# Side-chain swaps in a nanobody against bacterial dihydrofolate reductase

An arginine stands out from one loop of bacterial dihydrofolate reductase, and the starting nanobody meets it with an acidic side chain, two aromatic rings and a stretch of backbone. Nearby, the enzyme presents a hydrophobic patch bordered by polar residues. All structures and outcomes described here come from computational prediction, and none has been measured at the bench.

Target sequence: MTKISLIAAMANGRVIGKDNDMPWHMPADLKHFKSVTLGKPVVMGRKTFDSIGRPLPGRQNIVITRNSEWQHEGVLTAHSTEQALSLLKDAPEIMIIGGGHIYEQFLPLASHLYLTFIDLDVEGDTRFPDWTEVADWQETERQAHDSDDKNPHQYQFVTLKRQSK

Starting nanobody: QVQLQESGGGLVEAGGSLRLSCLGSGLIESLDDIGWFRQAPGKEREFVASIDNIGGITNYADSVKGRFTISRDNAKNTVYLQMSSLKPEDTAVYYCAGTRYIKFSVWGQGTQVTVSS

A model of the two together, with the target as the first chain:
Amino acid sequence: MTKISLIAAMANGRVIGKDNDMPWHMPADLKHFKSVTLGKPVVMGRKTFDSIGRPLPGRQNIVITRNSEWQHEGVLTAHSTEQALSLLKDAPEIMIIGGGHIYEQFLPLASHLYLTFIDLDVEGDTRFPDWTEVADWQETERQAHDSDDKNPHQYQFVTLKRQSK
Amino acid sequence: QVQLQESGGGLVEAGGSLRLSCLGSGLIESLDDIGWFRQAPGKEREFVASIDNIGGITNYADSVKGRFTISRDNAKNTVYLQMSSLKPEDTAVYYCAGTRYIKFSVWGQGTQVTVSS
């Protein structure tokens, strides 16, 4: 059965972006993101892909867009959540990497959340959806870290698994 | 702040070679990936190549695979793009760019490469 996982880093208040950018610099989270996603299909919206600027290396890239004529070298295009899942039905796990609208579409279907909580107050125009309003979740892993010379904020890596009932 | 400055552009005959350099002011290690993009007249800017910080993972556009090589010298705060077997269609302004996280958000000013037939 294909595992549907969301992966996101957020500041306080579930802020994930401002002006199509992440309002922080946290190399430890990038390393975590690479570790969790490498070798797995990644699914994203077109705006997220445009800001990335190229397919993420070492991963199958799927972009969801309503534009039937949109295409890009190295990318599979889907025109709906349903089509993306159909294209990836044989994958053991698929990773939803954003943005906010795409997170909202996939959260009701997700079995796992890989969340990074960054202890930072920052203004944003995009937020991760409140997962507690969608389902009950069991925390299966938590790794807390202090700030350091390369990571200016405290952060936690948290894994949540959806409870059946 | 990190700033990127390209050099090494110029005029070269088809089939020739050119090496572009991207020098970072400050600590280039604060950028996770460094890449090259190019923009030909009347076209949108396109991805050329990138190199991962420390991990050595490289990526290339299909149009340059086998002809271009990206490399990184952290001791010199420099990323290189070695271009070989150049074609007139490689003519463009080449931009060095660096990522914060997975988005290219730090950009150089560009260097012109012109390949004559």

Residues are numbered sequentially along each chain, without an antibody numbering scheme. The arginine is target Arg54, and the patch includes target Met22, Leu30, Phe33, Ile52 and Leu56. Swaps always refer to the binder, whose antigen-binding loops are CDR1, CDR2 and CDR3. Each candidate is built from and compared with the parent sequence, meaning the best design up to that point.

## Y101G

Y101G is predicted to be neutral. In the parent sequence, Tyr101 of CDR3 lies against target Met22, Asp29, Leu30 and Phe33 and hydrogen-bonds to Asp29. Glycine gives up these interactions and only grazes target His25 and Leu30. Elsewhere, binder Asp32 gains a hydrogen bond to target His25, and binder Arg100 settles against the same histidine, which may offset the missing ring. The swap is not retained.

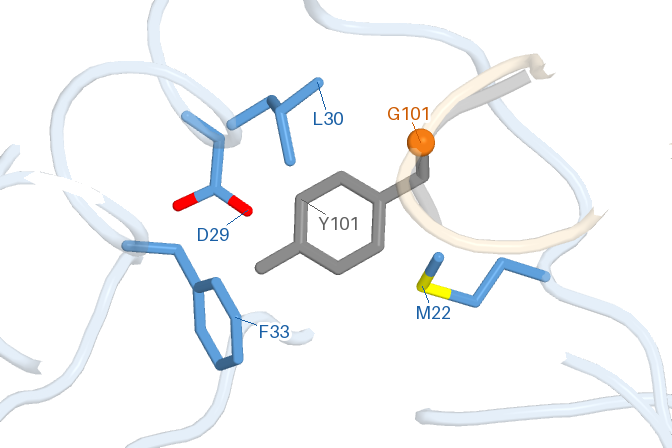
Y101G is shown with the old side chain in gray, the new residue in orange and target Met22, Asp29, Leu30 and Phe33 in blue. Each close-up shows one of several predicted models, with close polar atoms joined by dashes; the description keeps to bonds found in a majority of the models.

## Y101K

Y101K is predicted to be strongly deleterious. The tyrosine's packing and hydrogen bond give way to a complex that cannot be modelled with confidence. Lysine might seem a natural partner for target Asp29, but the other neighbours are hydrophobic, and burying a charge among them is probably costly. Tyr101 stays.

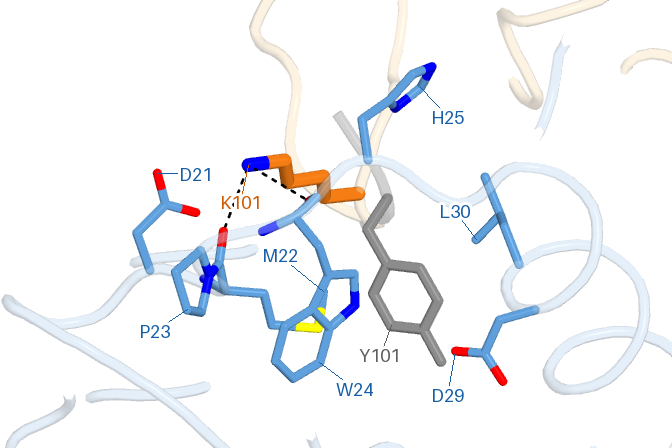
Y101K is shown near target Asp21, Met22, Trp24, His25, Asp29 and Leu30.

## F104E

For F104E, the prediction is strongly deleterious. Phe104 of CDR3 rests against target Arg54, an arrangement that suits an aromatic ring and a flat, positively charged guanidinium group. Glutamate could in principle form a salt bridge there, yet no reliable binding mode emerges. This suggests that an opposite charge cannot stand in for the ring, and the parent sequence is unchanged.

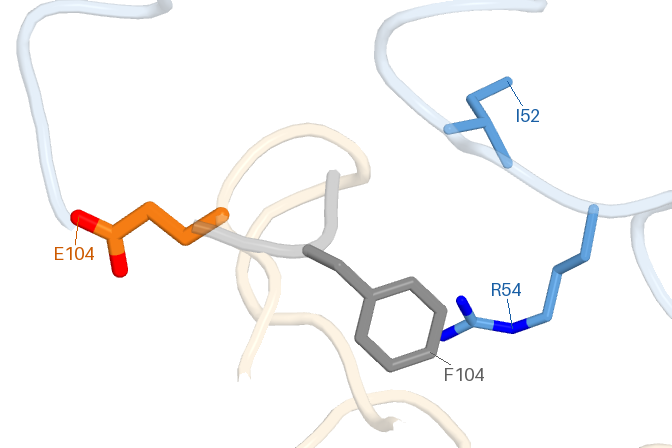
F104E is shown beside target Ile52 and Arg54.

## D52N/F104Q

Together, D52N and F104Q are predicted to be strongly deleterious. The first removes a CDR2 charge that only brushes target Lys34, and the second removes the ring from target Arg54. The candidate's placement is too uncertain to assign new contacts. Loss of the ring would fit the F104E result, but the two swaps cannot be separated, and both are discarded.

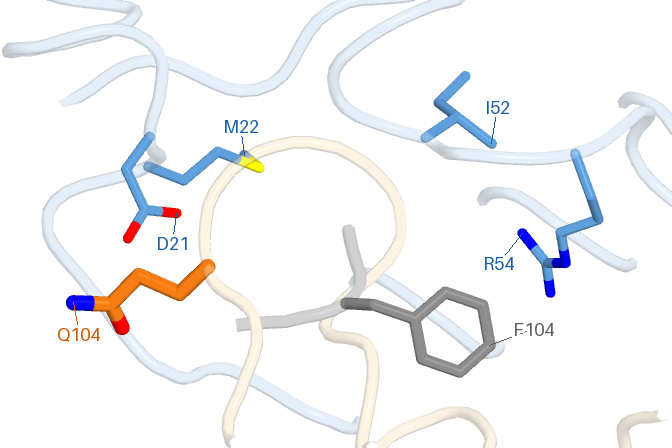
F104Q, with the variant laid onto the earlier design's pose, is shown near target Asp21, Met22, Ile52 and Arg54.

## Y101M

Y101M is predicted to be deleterious. Methionine is hydrophobic, but lacks the flat ring that covers target Met22, Leu30 and Phe33 and the hydroxyl that could pair with Asp29. No dependable pose is found. Because glycine is tolerated, loss of tyrosine alone cannot be the explanation; a long, flexible replacement may fit poorly while also hindering the adjustment that glycine allows. The candidate is set aside.

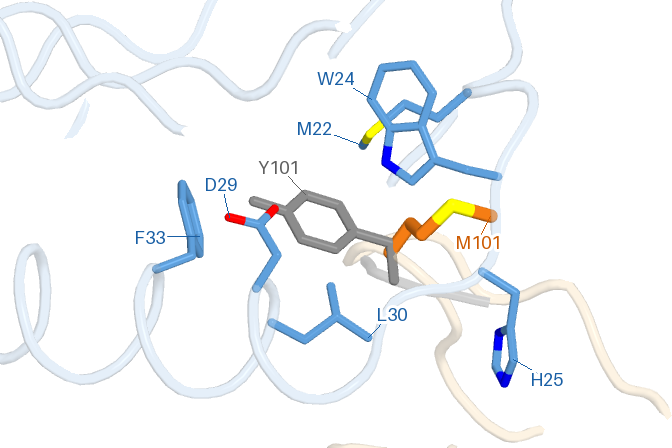
Y101M is shown among target Met22, Trp24, His25, Asp29, Leu30 and Phe33.

## S30R

S30R is predicted to be beneficial. Ser30 of CDR1 engages target His25 through a backbone hydrogen bond, whereas arginine packs against that histidine. The longer side chain plausibly offers more surface to the imidazole ring. This candidate becomes the parent sequence.

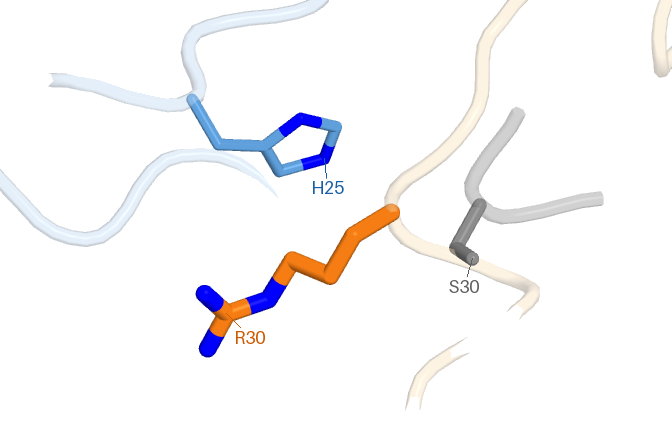
S30R is shown next to target His25.

## D33Y/Y101L

The prediction for D33Y/Y101L is strongly deleterious. In the parent sequence, Asp33 of CDR1 forms a salt bridge with target Arg54, while binder Tyr101 covers the hydrophobic patch and bonds to target Asp29. The swaps remove both the charge and the aromatic ring at these positions, and the candidate has no well-defined place on the enzyme. Either change could be responsible, and neither is kept.

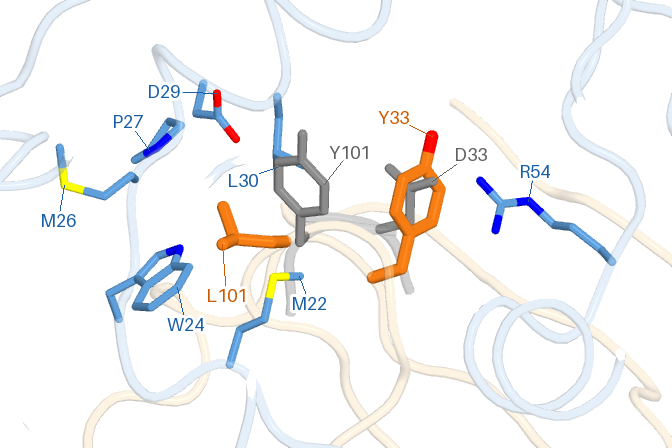
D33Y/Y101L is shown with target Met22, Trp24, Asp29, Leu30 and Arg54.

## D33E/D52E

D33E/D52E is predicted to be beneficial. Each swap keeps a negative charge and lengthens its side chain by one methylene. Binder Glu33 preserves the salt bridge to target Arg54. In CDR2, where Asp52 has no persistent contact, Glu52 forms a salt bridge with target Lys34. Extra reach toward the lysine is a likely explanation, although neither swap is tested alone. Both enter the parent sequence.

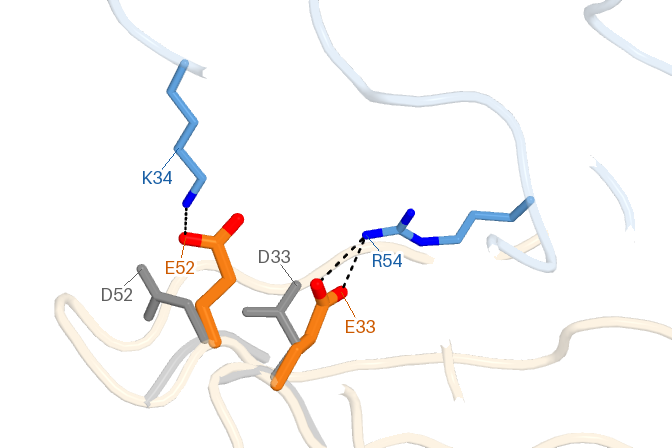
D33E/D52E is shown facing target Lys34 and Arg54.

## R30K/S105Q

R30K/S105Q is predicted to be neutral. In the current parent sequence, binder Arg30 both packs against target His25 and makes a backbone hydrogen bond to it, whereas lysine hardly reaches it. In CDR3, Ser105 only skims target Asp21, but glutamine lies against that residue and hydrogen-bonds to it and to the backbone of target Asn20. A loss on one loop may cancel a gain on the other. The pair is not carried forward.

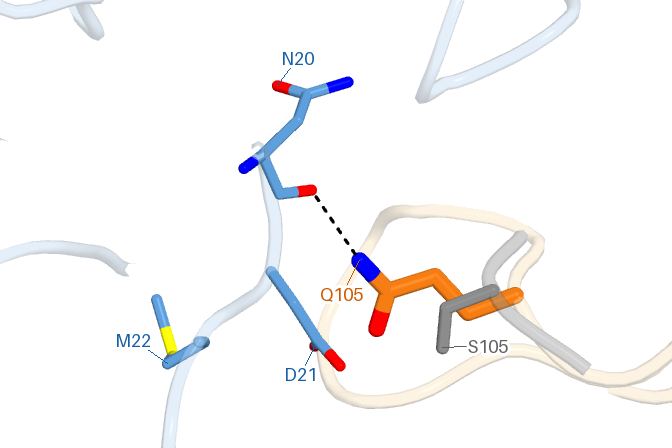
S105Q is shown beside target Asn20, Asp21 and Met22.

## R30I/N53W

A neutral effect is predicted for R30I/N53W. Isoleucine at binder position 30 retains both the packing and the backbone hydrogen bond with target His25, suggesting that this contact does not require a positive charge. At position 53 of CDR2, neither asparagine nor the much larger tryptophan engages the target consistently. The parent sequence keeps Arg30 and Asn53.

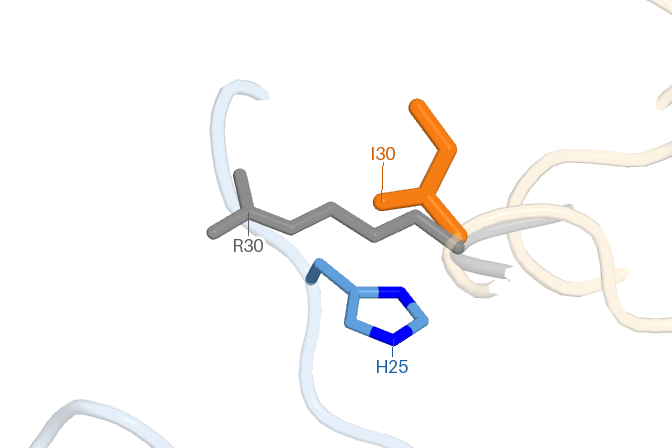
R30I is shown against target His25.

## G55D

G55D is predicted to be beneficial. Neither glycine nor aspartate at this CDR2 position holds a lasting contact with the target, so direct contacts do not explain the gain. The added negative charge may favor the basic surface around target Lys34, or aspartate may restrict a flexible loop. Asp55 joins the parent sequence.

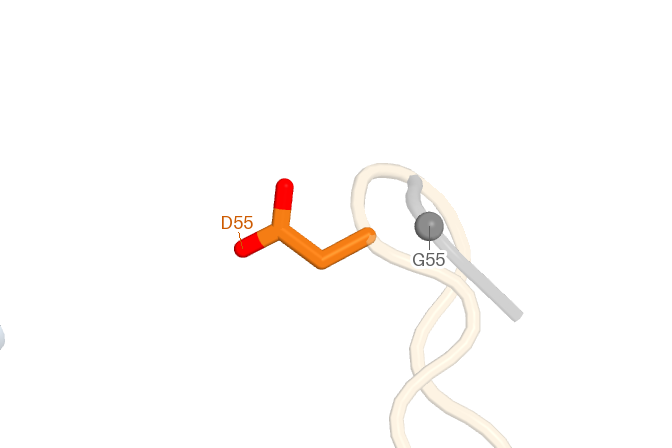
G55D is shown with no target residue close enough to be drawn.

## R30Q/D32K

In combination, R30Q and D32K are predicted to be strongly deleterious. Before these CDR1 swaps, binder Arg30 lies against target His25 and binder Asp32 against target Leu30; afterwards, the complex has no trustworthy pose. Position 30 accommodates several other side chains, so the charge reversal at position 32, on a binder face that meets basic residues, is the likelier cause. It is not isolated, however, and both swaps are dropped.

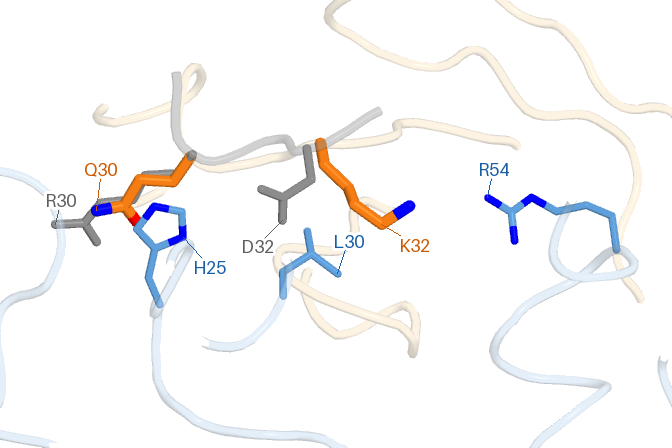
R30Q/D32K is shown near target His25, Leu30 and Arg54.

## F104W

F104W is predicted to be deleterious. Tryptophan preserves the hydrogen bond between the binder backbone and that of target Ser51. However, it packs against target Ile52 instead of Arg54, and hydrogen-bonds to the Ile52 backbone. Binder Ile102 also loses contact with target Leu56, while binder Asp62 moves away from the like charge of target Glu73. The larger ring appears to shift the interface, and its new contacts seem not to repay the lost packing. Phe104 remains.

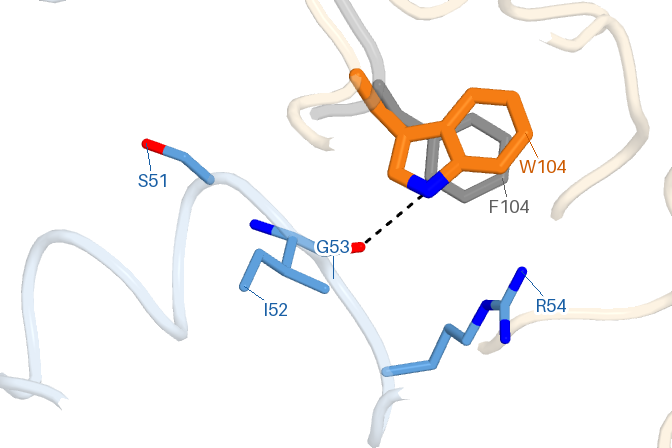
F104W is shown with target Ser51, Ile52, Gly53 and Arg54.

## S105L

For S105L, the predicted effect is beneficial. Leucine packs against target Asp21, which serine scarcely contacts. Binder Arg100 also gains packing and a salt bridge with Asp21, plus a hydrogen bond to the backbone of target Met22. Leucine cannot pair with a carboxylate, so it may help partly by positioning the arginine, which can. The swap is adopted into the parent sequence.

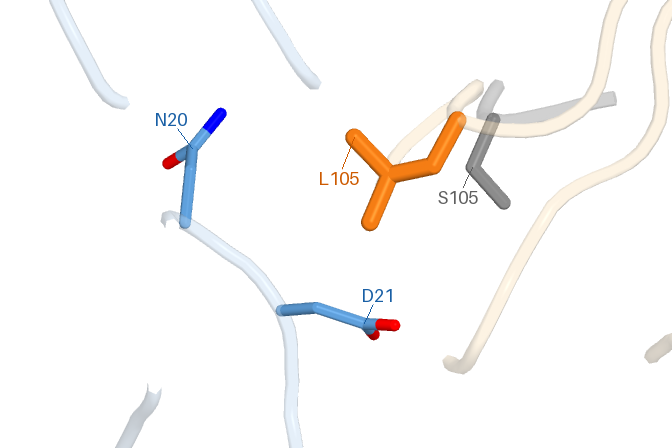
S105L is shown beside target Asn20 and Asp21.

## I54T

I54T is predicted to be neutral. Ile54 of CDR2 has only a glancing contact with target Pro27, and the smaller, polar threonine makes no sustained contact. So little interaction is at stake that the lack of an effect is unsurprising. The parent sequence keeps isoleucine.

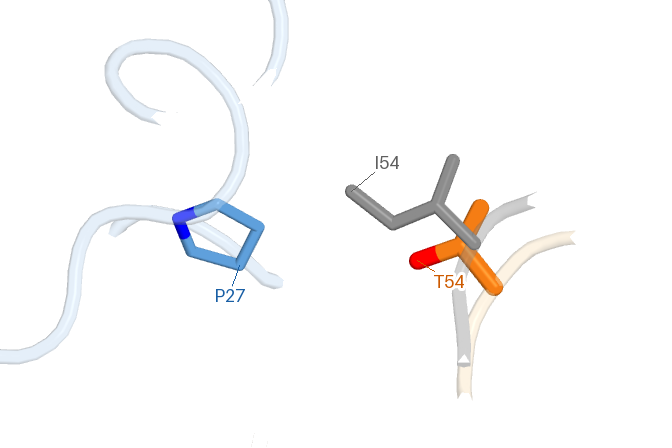
I54T is shown near target Pro27.

## The resulting design and what the target favors

The best design carries S30R/D33E/D52E/G55D/S105L. It is predicted to be a large improvement on the starting nanobody, and its interface is modelled with confidence.

Final nanobody: QVQLQESGGGLVEAGGSLRLSCLGSGLIERLDEIGWFRQAPGKEREFVASIENIDGITNYADSVKGRFTISRDNAKNTVYLQMSSLKPEDTAVYYCAGTRYIKFLVWGQGTQVTVSS

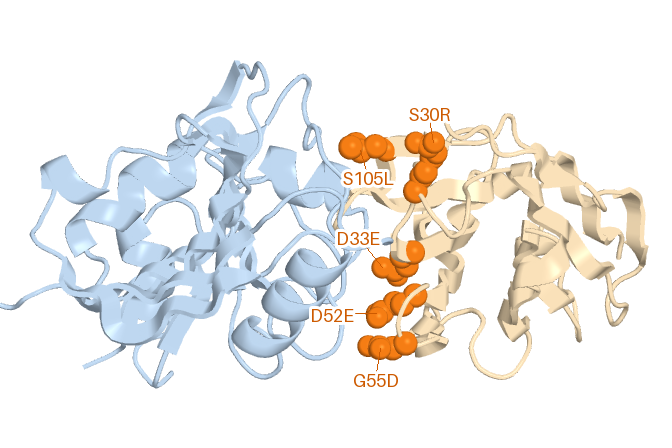
The whole final complex is shown with the target in pale blue, the binder in pale orange and side chains that differ from the start as orange spheres.

The predictions favor a CDR3 that covers the hydrophobic patch. Binder Tyr101 lies against target Met22, Leu30 and Phe33, and binder Ile102 against target Phe33, Ile52 and Leu56. At position 104, phenylalanine is preferred over every alternative tried, with its ring on target Arg54 and its backbone bonded to Ser51. Leucine is favored at position 105, where it joins binder Arg100 at target Asp21.

The target's basic residues favor acidic partners. Binder Glu33 pairs with target Arg54, while binder Glu52 and, in the final model, Asp55 pair with target Lys34. Binder Asp32 contacts target His25 and Leu30. Arginine is preferred over serine at binder position 30, although it has no steady contact in the final model, and binder positions 53 and 54 appear permissive.

The predictions argue against lysine or methionine at binder position 101, even though glycine is tolerated, and against glutamate or tryptophan at 104. With less certainty, because these swaps occur only in pairs, they also disfavor leucine at 101, glutamine at 104, and removing or reversing the negative charges at binder positions 32, 33 and 52.